# Reading a nanobody's interface with POP5

The target is ribonuclease P/MRP protein subunit POP5 from Oomycota, possibly a single domain of it: MVRLKTRYLVVEATGSRKLAVKKEDILALIRESITKSYGDFGSGLSQYAFQVLYYNMKTRLAVIRCAREMCKMVETSLVFVTYVHNQDVSLRVARVCGKSSSVAYTQALL

The starting binder is a nanobody of 119 residues: EVQLQESGGGLVQAGGSLRLSCAASGRTDSLRMMGWFRQAPGKEREFVAEILLLTGYPYYADSVKGRFTISRDNAKNTVYLQMNSLKPEDTAVYYCAAASYGGRRYGYWGQGTQVTVSS

Structure prediction before any mutation:
Amino acid sequence: MVRLKTRYLVVEATGSRKLAVKKEDILALIRESITKSYGDFGSGLSQYAFQVLYYNMKTRLAVIRCAREMCKMVETSLVFVTYVHNQDVSLRVARVCGKSSSVAYTQALL
Amino acid sequence: EVQLQESGGGLVQAGGSLRLSCAASGRTDSLRMMGWFRQAPGKEREFVAEILLLTGYPYYADSVKGRFTISRDNAKNTVYLQMNSLKPEDTAVYYCAAASYGGRRYGYWGQGTQVTVSS
């Protein structure tokens, strides 16, 4: 049996004090960035390459699940996300974890 | 380097519908999103709606949700605002705006088109 390797990216959102983004906004912004950077290939993959599992507005931490092979593409795409909903925003990977039950996964919920 | 041209404004009775268009020309491949703002006399310009150009993801101000729909036609480099169930308080000059990929704020603006909703 072939086992697919999964990674969990803990992503920090920084911006104005009143940054008001939702999980769905983060997903859409990353998909847009991947599509811009990788064209038709990225457009097809952006539907399956990753999921945004959580975003905590208080901690401004998101958890993104992706295949190991896609993590660099997702991380690189975050660099181009600079503005949403009339607010400056920056997204960066703070931690990469290999297990879904890891402390990092639980910490993002806090 | 990007020019925006609005069209479709006019006079309409309350409860009616109107469709605004914004055609982009120039270096349109650099654009990440387009949107609509409006300004009534004596009031500050306010956000109405925006759309990400590659994926089509829309976002709306609360005051227009359910009544207005933003869409895009990438082949024509054009964004549309379908305005339904119009109210007198929707009366304003509507401005098209665009933001470049990697840019921080809307940097390109049209000249505006008047929408007047009579009671």

The target site combines a helical stretch (E24, D25, A28, L29, R31, E32, T35, K36) with loop residues (K22, T82, Y83, H85, D88). At the start, the binder's CDR2 loop lies mostly along the helix, while CDR1 and CDR3 reach both regions. Numbering runs sequentially along each chain, without an antibody scheme.

All structures and changes in binding here are computed, and none is measured. Swaps are always in the binder, and each trial is compared with the reference, the best design up to that point.

## Trial 1: Y59H/Y101W/R105G

What happens when CDR2 takes a histidine and CDR3 a tryptophan and a glycine?

Result: The swaps are predicted to be helpful and enter the reference. H59 keeps the tyrosine's contact with target H85 and adds a hydrogen bond. W101 gives up hydrogen bonding to target S33, but its larger ring covers E32 as well as S33, K36 and F80. G105 only grazes target Y83, where arginine rested. No swap can be credited individually.

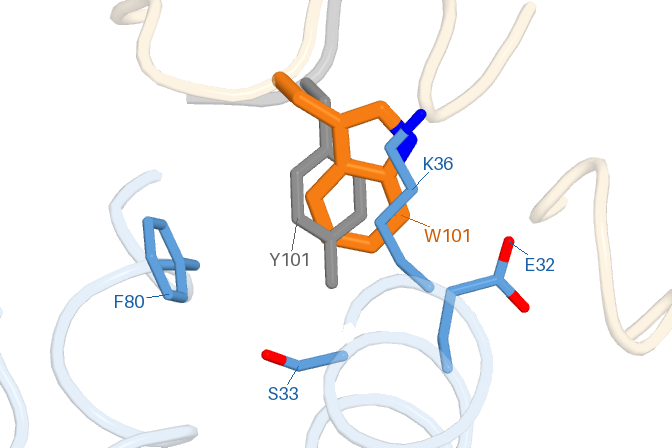
Y101W beside target E32, S33, K36 and F80, with the old side chain gray, the new one orange and the target's residues blue. The close-ups each come from a single predicted structure, whose polar contacts are dashed; some don't hold up in repeat predictions, and the text doesn't count them.

## Trial 2: L52A/A99Q

What comes of shortening a CDR2 side chain while lengthening one in CDR3?

Result: This pair is predicted to be helpful and updates the reference. A52 loses leucine's hold on target A28 and L29 and just brushes E32. Q99 reaches target Y83, where alanine had no lasting partner, and binder R32 gains a salt bridge to target E32. These gains may outweigh the lost backbone hydrogen bonds of binder D29, L53 and L54.

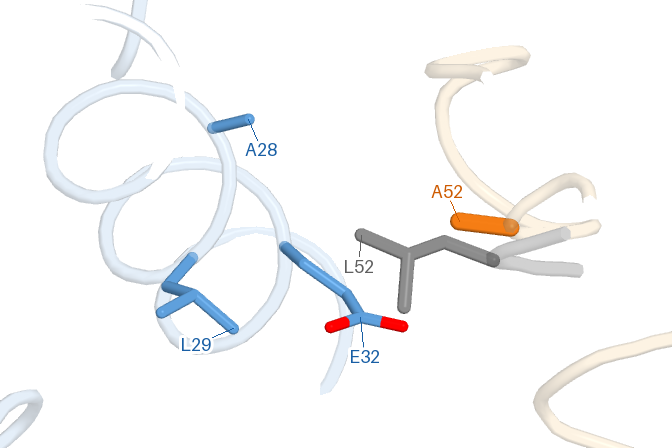
L52A with target A28, L29 and E32.

## Trial 3: R32K/H59S/R104P

How does the binder fare with one swap in each CDR?

Result: The set is predicted to be very harmful, so the reference stands. The variant cannot be placed reliably, leaving its contacts unknown. In the reference, R32 links target E32 to the Y83 backbone, H59 bonds to target H85, and R104 pairs with target D88. Lysine keeps the charge but lacks arginine's broad hydrogen-bonding head, serine is short, and proline is uncharged and rigid.

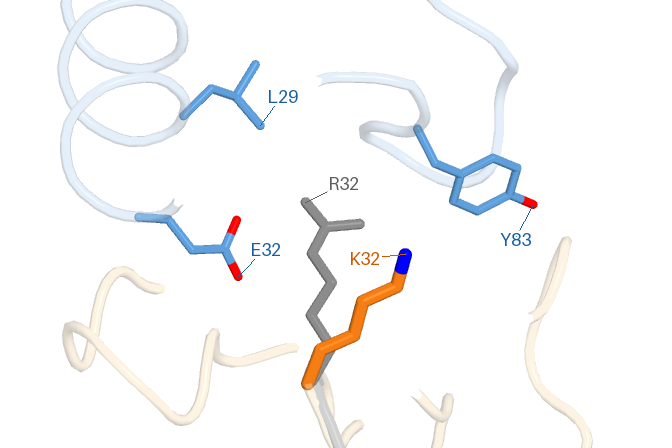
R32K, laid onto the earlier design's pose, with target L29, E32 and Y83.

## Trial 4: R32D/T55K/Y57W

What follows from a charge reversal in CDR1 and two larger CDR2 residues?

Result: These swaps are predicted to be strongly harmful and are dropped. No dependable pose emerges. Aspartate would plausibly repel target E32, arginine's former partner. Lysine replaces a compact threonine against that same glutamate, and tryptophan lacks the hydroxyl Y57 can offer target D25.

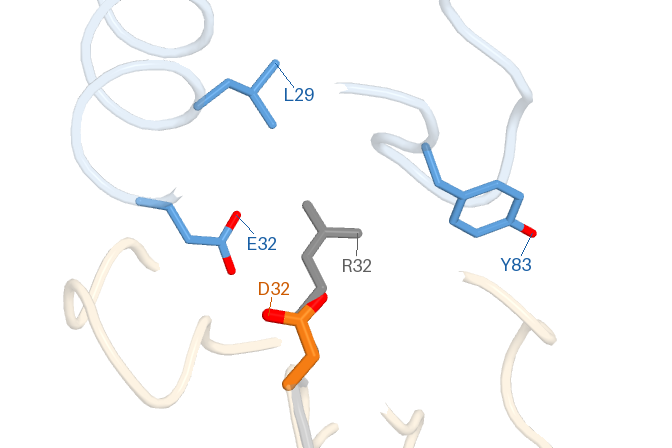
R32D, laid onto the earlier design's pose, with target L29, E32 and Y83.

## Trial 5: M33G/A52L/T55V

What about glycine in CDR1, with leucine restored and a valine added in CDR2?

Result: The combination is predicted to be helpful and becomes the reference. V55 rests against target R31 as well as E32, which threonine already met. Exchanging a hydroxyl for a methyl may suit the carbon stems of these charged residues. G33 loses methionine's faint contact with target E32, and L52, like alanine, hardly reaches it. Binder E50 takes over from H59 in hydrogen bonding to target H85.

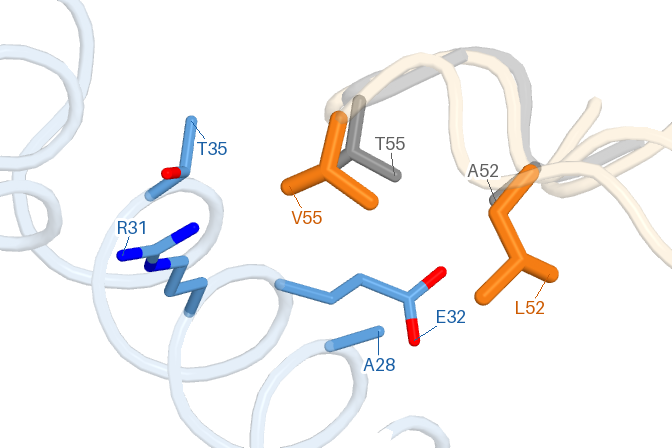
T55V and A52L with target A28, R31, E32 and T35.

## Trial 6: Y57D/R104I/G105L

What do an acid in CDR2 and two greasy CDR3 residues do?

Result: They are predicted to be severely harmful, and the reference stays. The complex is too uncertain to read. Y57 had lain against target E24, D25 and A28, hydrogen bonding to D25, so aspartate would face like charges. Isoleucine cannot replace R104's salt bridge to target D88, and leucine may disturb the backbone bond from G105 to target Y83.

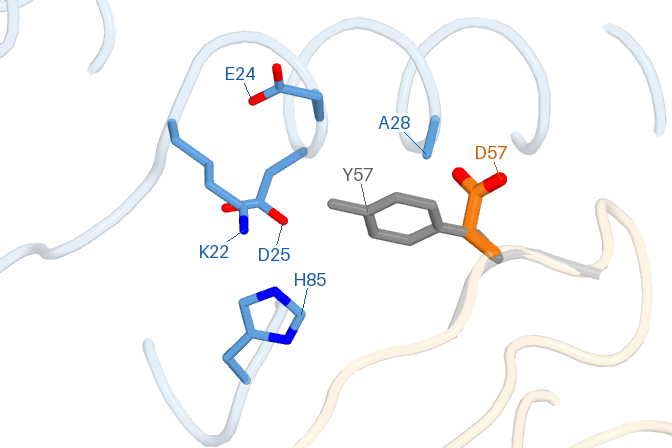
Y57D, laid onto the earlier design's pose, with target K22, E24, D25, A28 and H85.

## Trial 7: Y57I/R104L

How do aliphatic side chains fare at these CDR2 and CDR3 positions?

Result: The pair is predicted to be very harmful and is discarded. Of the tyrosine's target partners, I57 keeps only A28. L104 merely skims target Y83 and D88. Neither side chain can hydrogen bond, which probably matters beside these acidic patches.

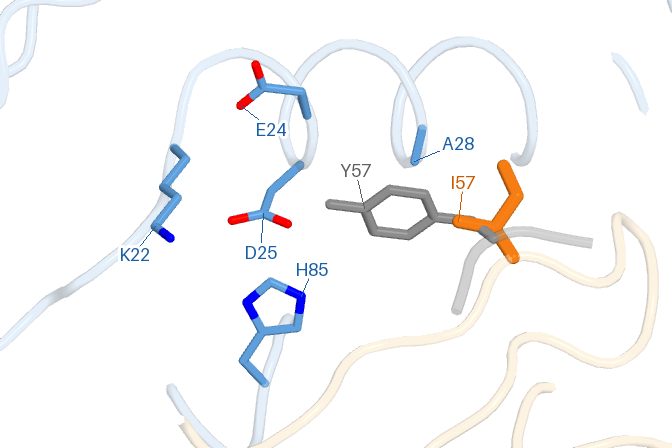
Y57I with target K22, E24, D25, A28 and H85.

## Trial 8: W101Y/R104Y

What happens with tyrosine at both of these CDR3 positions?

Result: The prediction is that this is harmful, so the reference is unchanged. Where tryptophan lay against target E32 and K36, Y101 hydrogen bonds to S33 and S37 and meets K36 and F80. Y104 touches target T82 and D88 without a salt bridge. Binder R32 loses its salt bridge too, and the bonds from E50 and G105 disappear. The new contacts apparently fail to compensate.

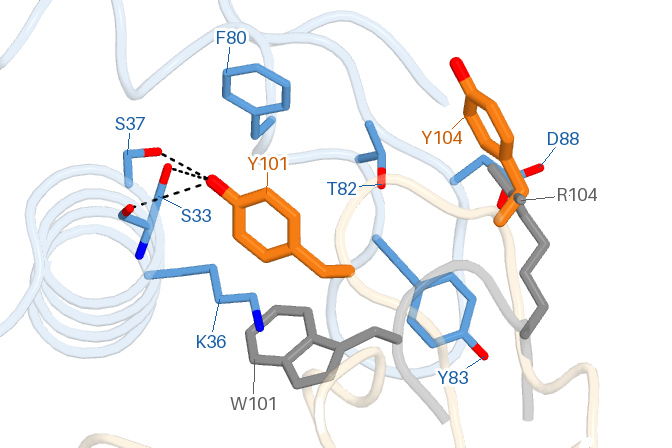
W101Y and R104Y with target S33, K36, S37, F80, T82, Y83 and D88.

## Trial 9: E50S/R104V

What is the effect of replacing a charge in CDR2 and another in CDR3?

Result: Together the swaps are predicted to be harmful and are not kept. S50 loses glutamate's hydrogen bond to target H85. V104 still meets target Y83 but loses D88. Both replacements seem too short, and valine also lacks the complementary charge.

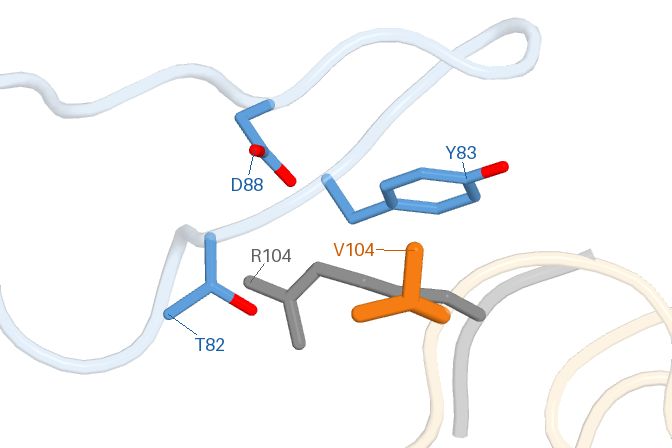
R104V with target T82, Y83 and D88.

## Trial 10: L54Y/V55T/Y57W

How does CDR2 respond to two bigger residues and the return of threonine?

Result: This trio is predicted to be highly harmful, leaving the reference in place. Y54 meets target T35 and K36 just as leucine did. T55 loses target R31, and W57 retains only A28, suggesting that an aromatic ring is not enough there. Binder R104 also slips off target Y83.

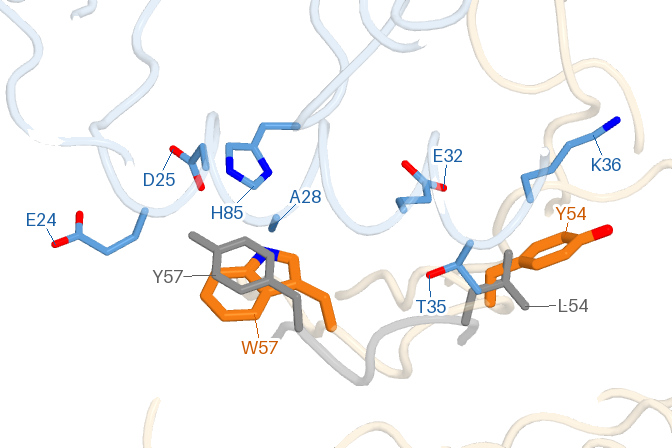
Y57W and L54Y with target E24, D25, A28, E32, T35, K36 and H85.

## Trial 11: V55N/W101E

What if polar residues replace hydrophobic ones in CDR2 and CDR3?

Result: The exchange is predicted to be very harmful and is set aside. N55 bonds to the backbone of target A28 but gives up valine's fit against R31 and E32. E101 trades tryptophan's broad contact for a salt bridge with target K36, a lysine now also close to the like-charged binder R32. The new polar bonds probably do not repay the lost packing.

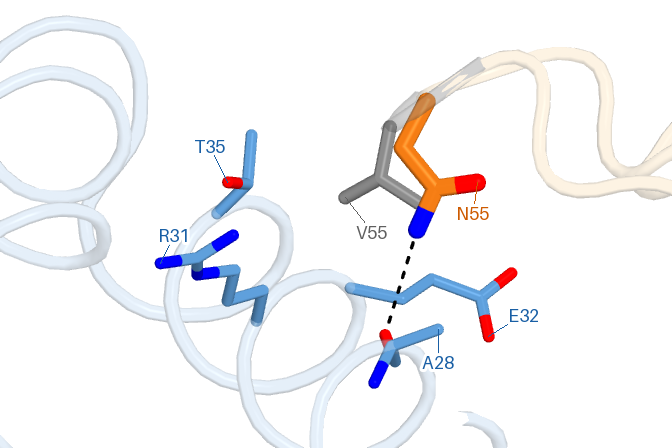
V55N with target A28, R31, E32 and T35.

## Trial 12: Y57K/W101Y/G105D

What results from lysine in CDR2 with tyrosine and aspartate in CDR3?

Result: A strongly harmful effect is predicted, and the reference holds. No trustworthy binding mode is found. Lysine might complement target E24 and D25 in charge, but it lacks Y57's flat ring. The other swaps shrink the ring against target K36 and replace the flexible glycine bonded to target Y83. The cause cannot be singled out.

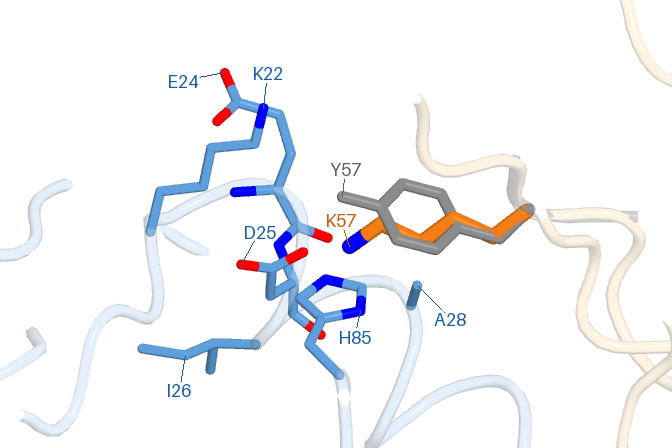
Y57K, laid onto the earlier design's pose, with target K22, E24, D25, I26, A28 and H85.

## Trial 13: L54I/V55K/R104K

How do an isoleucine and a lysine in CDR2 combine with a lysine in CDR3?

Result: They are predicted to be very harmful, and none is retained. The pose shifts. I54 and K55 keep their predecessors' helix contacts and add backbone bonds to target E32, with K55 also reaching S43. However, K104 touches target D88 without a salt bridge, and binder Y57 loses target E24 and the D25 backbone. Keeping the positive charge does not preserve arginine's role here.

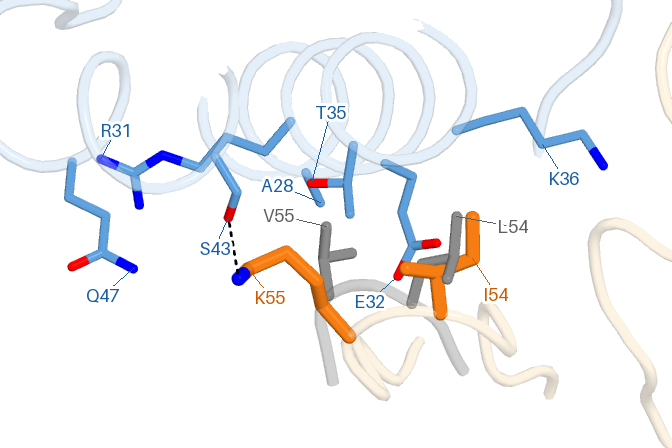
V55K and L54I with target A28, R31, E32, T35, K36, S43 and Q47.

## Trial 14: Y57F/H59N/R104Y

What do phenylalanine and asparagine in CDR2 do alongside tyrosine in CDR3?

Result: The set is predicted to be harmful, so the reference remains. F57 still covers target E24, D25 and A28 but, lacking the hydroxyl, no longer hydrogen bonds to D25. Y104 keeps target Y83 and loses D88. N59 adds a hydrogen bond to target H85, seemingly too little to offset those losses.

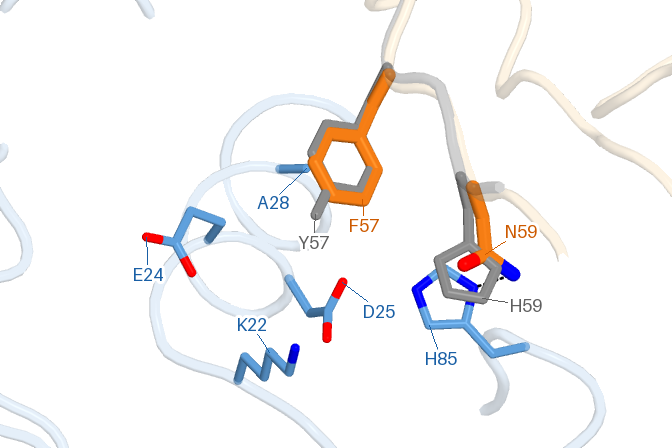
Y57F and H59N with target K22, E24, D25, A28 and H85.

## Trial 15: R32V/L54I/W101R

What happens when CDR1 loses an arginine, CDR3 gains one and CDR2 takes isoleucine?

Result: These swaps are predicted to be harmful and go no further. In a shifted pose, V32 touches target K36 instead of linking E32 and Y83. I54 adds target E32, and R101 bonds to target S33 and S37. Binder Q99 and R104 leave target Y83, and E50 loses its bond to H85, so gains on the helix appear to come at the loop's expense.

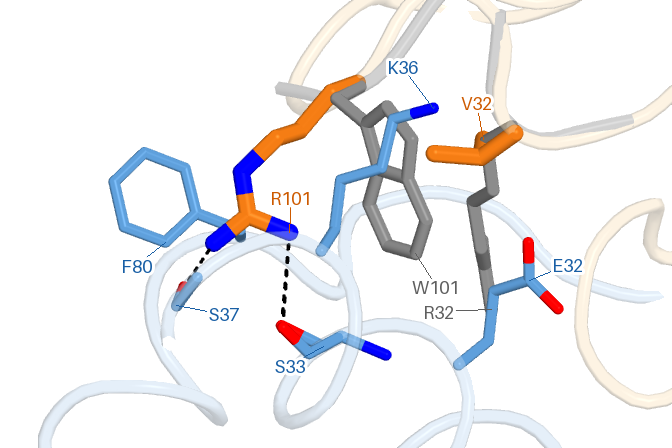
W101R and R32V, with the old binder laid onto the new pose, beside target E32, S33, K36, S37 and F80.

## Trial 16: V55I/H59Y/G105R

How does isoleucine in CDR2 fare with positions 59 and 105 back at their starting residues?

Result: Harmful is the predicted verdict, and the reference is kept. I55 exchanges target R31 for A28, while Y59 meets target H85 as histidine did. R105 bonds to target N86 in place of glycine's backbone bond to Y83, and binder R104 loses Y83. Glycine may let this turn sit closer to the target.

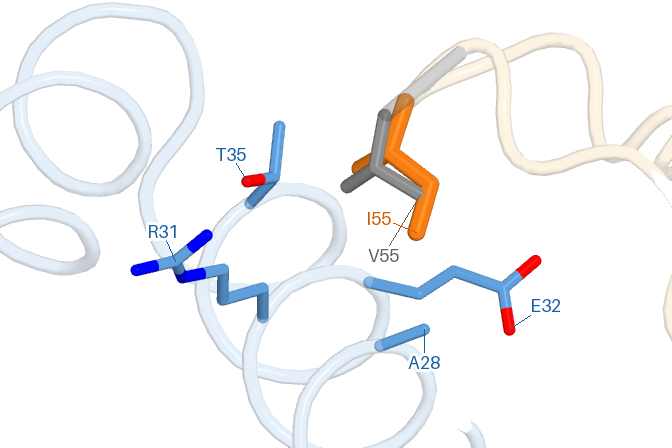
V55I with target A28, R31, E32 and T35.

## Trial 17: L52F/L54Y/Y57L

What follows when CDR2 gains two rings and gives up another?

Result: The rearrangement is predicted to be severely harmful, and the reference stands. The variant has no credible pose. Rings replacing the leucines near target E32, T35 and K36 might crowd the helix, and L57 cannot reproduce tyrosine's hydrogen bonding to target D25.

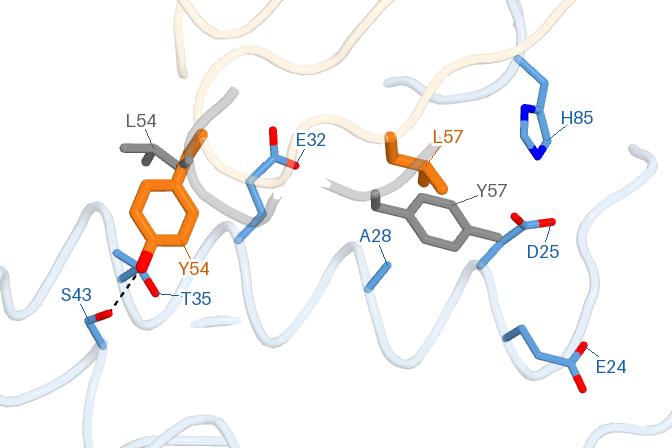
Y57L and L54Y with target E24, D25, A28, E32, T35, S43 and H85.

## The resulting design

The best design comes from trial 5 and carries M33G/T55V/Y59H/A99Q/Y101W/R105G. It is predicted to bind far better than the start, with a confidently modelled interface.

Its sequence is: EVQLQESGGGLVQAGGSLRLSCAASGRTDSLRGMGWFRQAPGKEREFVAEILLLVGYPHYADSVKGRFTISRDNAKNTVYLQMNSLKPEDTAVYYCAAQSWGGRGYGYWGQGTQVTVSS

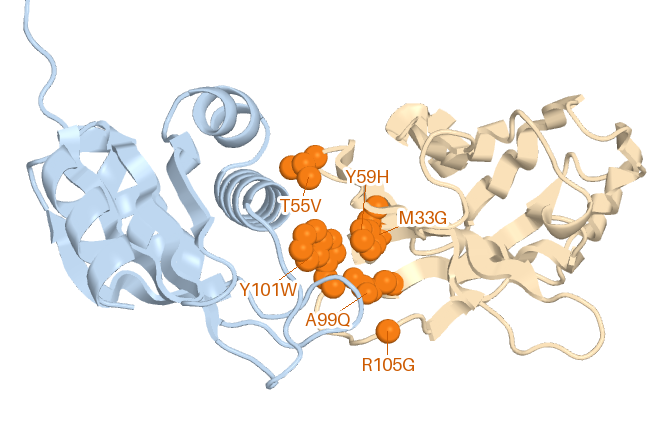
The whole final complex, with the target pale blue, the binder pale orange and side chains that differ from the start as orange spheres.

## What this target wants

Swaps always came in groups, so preferences at single positions are inferences.

Along the target helix, the predictions favor a tyrosine at binder position 57, with a ring to cover E24, D25 and A28 and a hydroxyl for D25. They favor hydrophobic residues further along: compact V55 against target R31 and E32, L54 against T35 and K36, and broad W101 against E32 and K36.

Arginine is favored at binder positions 32 and 104, pairing with target E32 and D88 while also engaging Y83. Binder Q99 and the G105 backbone add to the hold on Y83, and binder E50 and H59 attend to target H85.

The predictions argue against replacing binder Y57, R32 or R104, even with similar residues, since every set that did so fared worse. They also disfavor lysine or asparagine at 55, a side chain at 105, and new polar bonds bought at the cost of existing packing or salt bridges.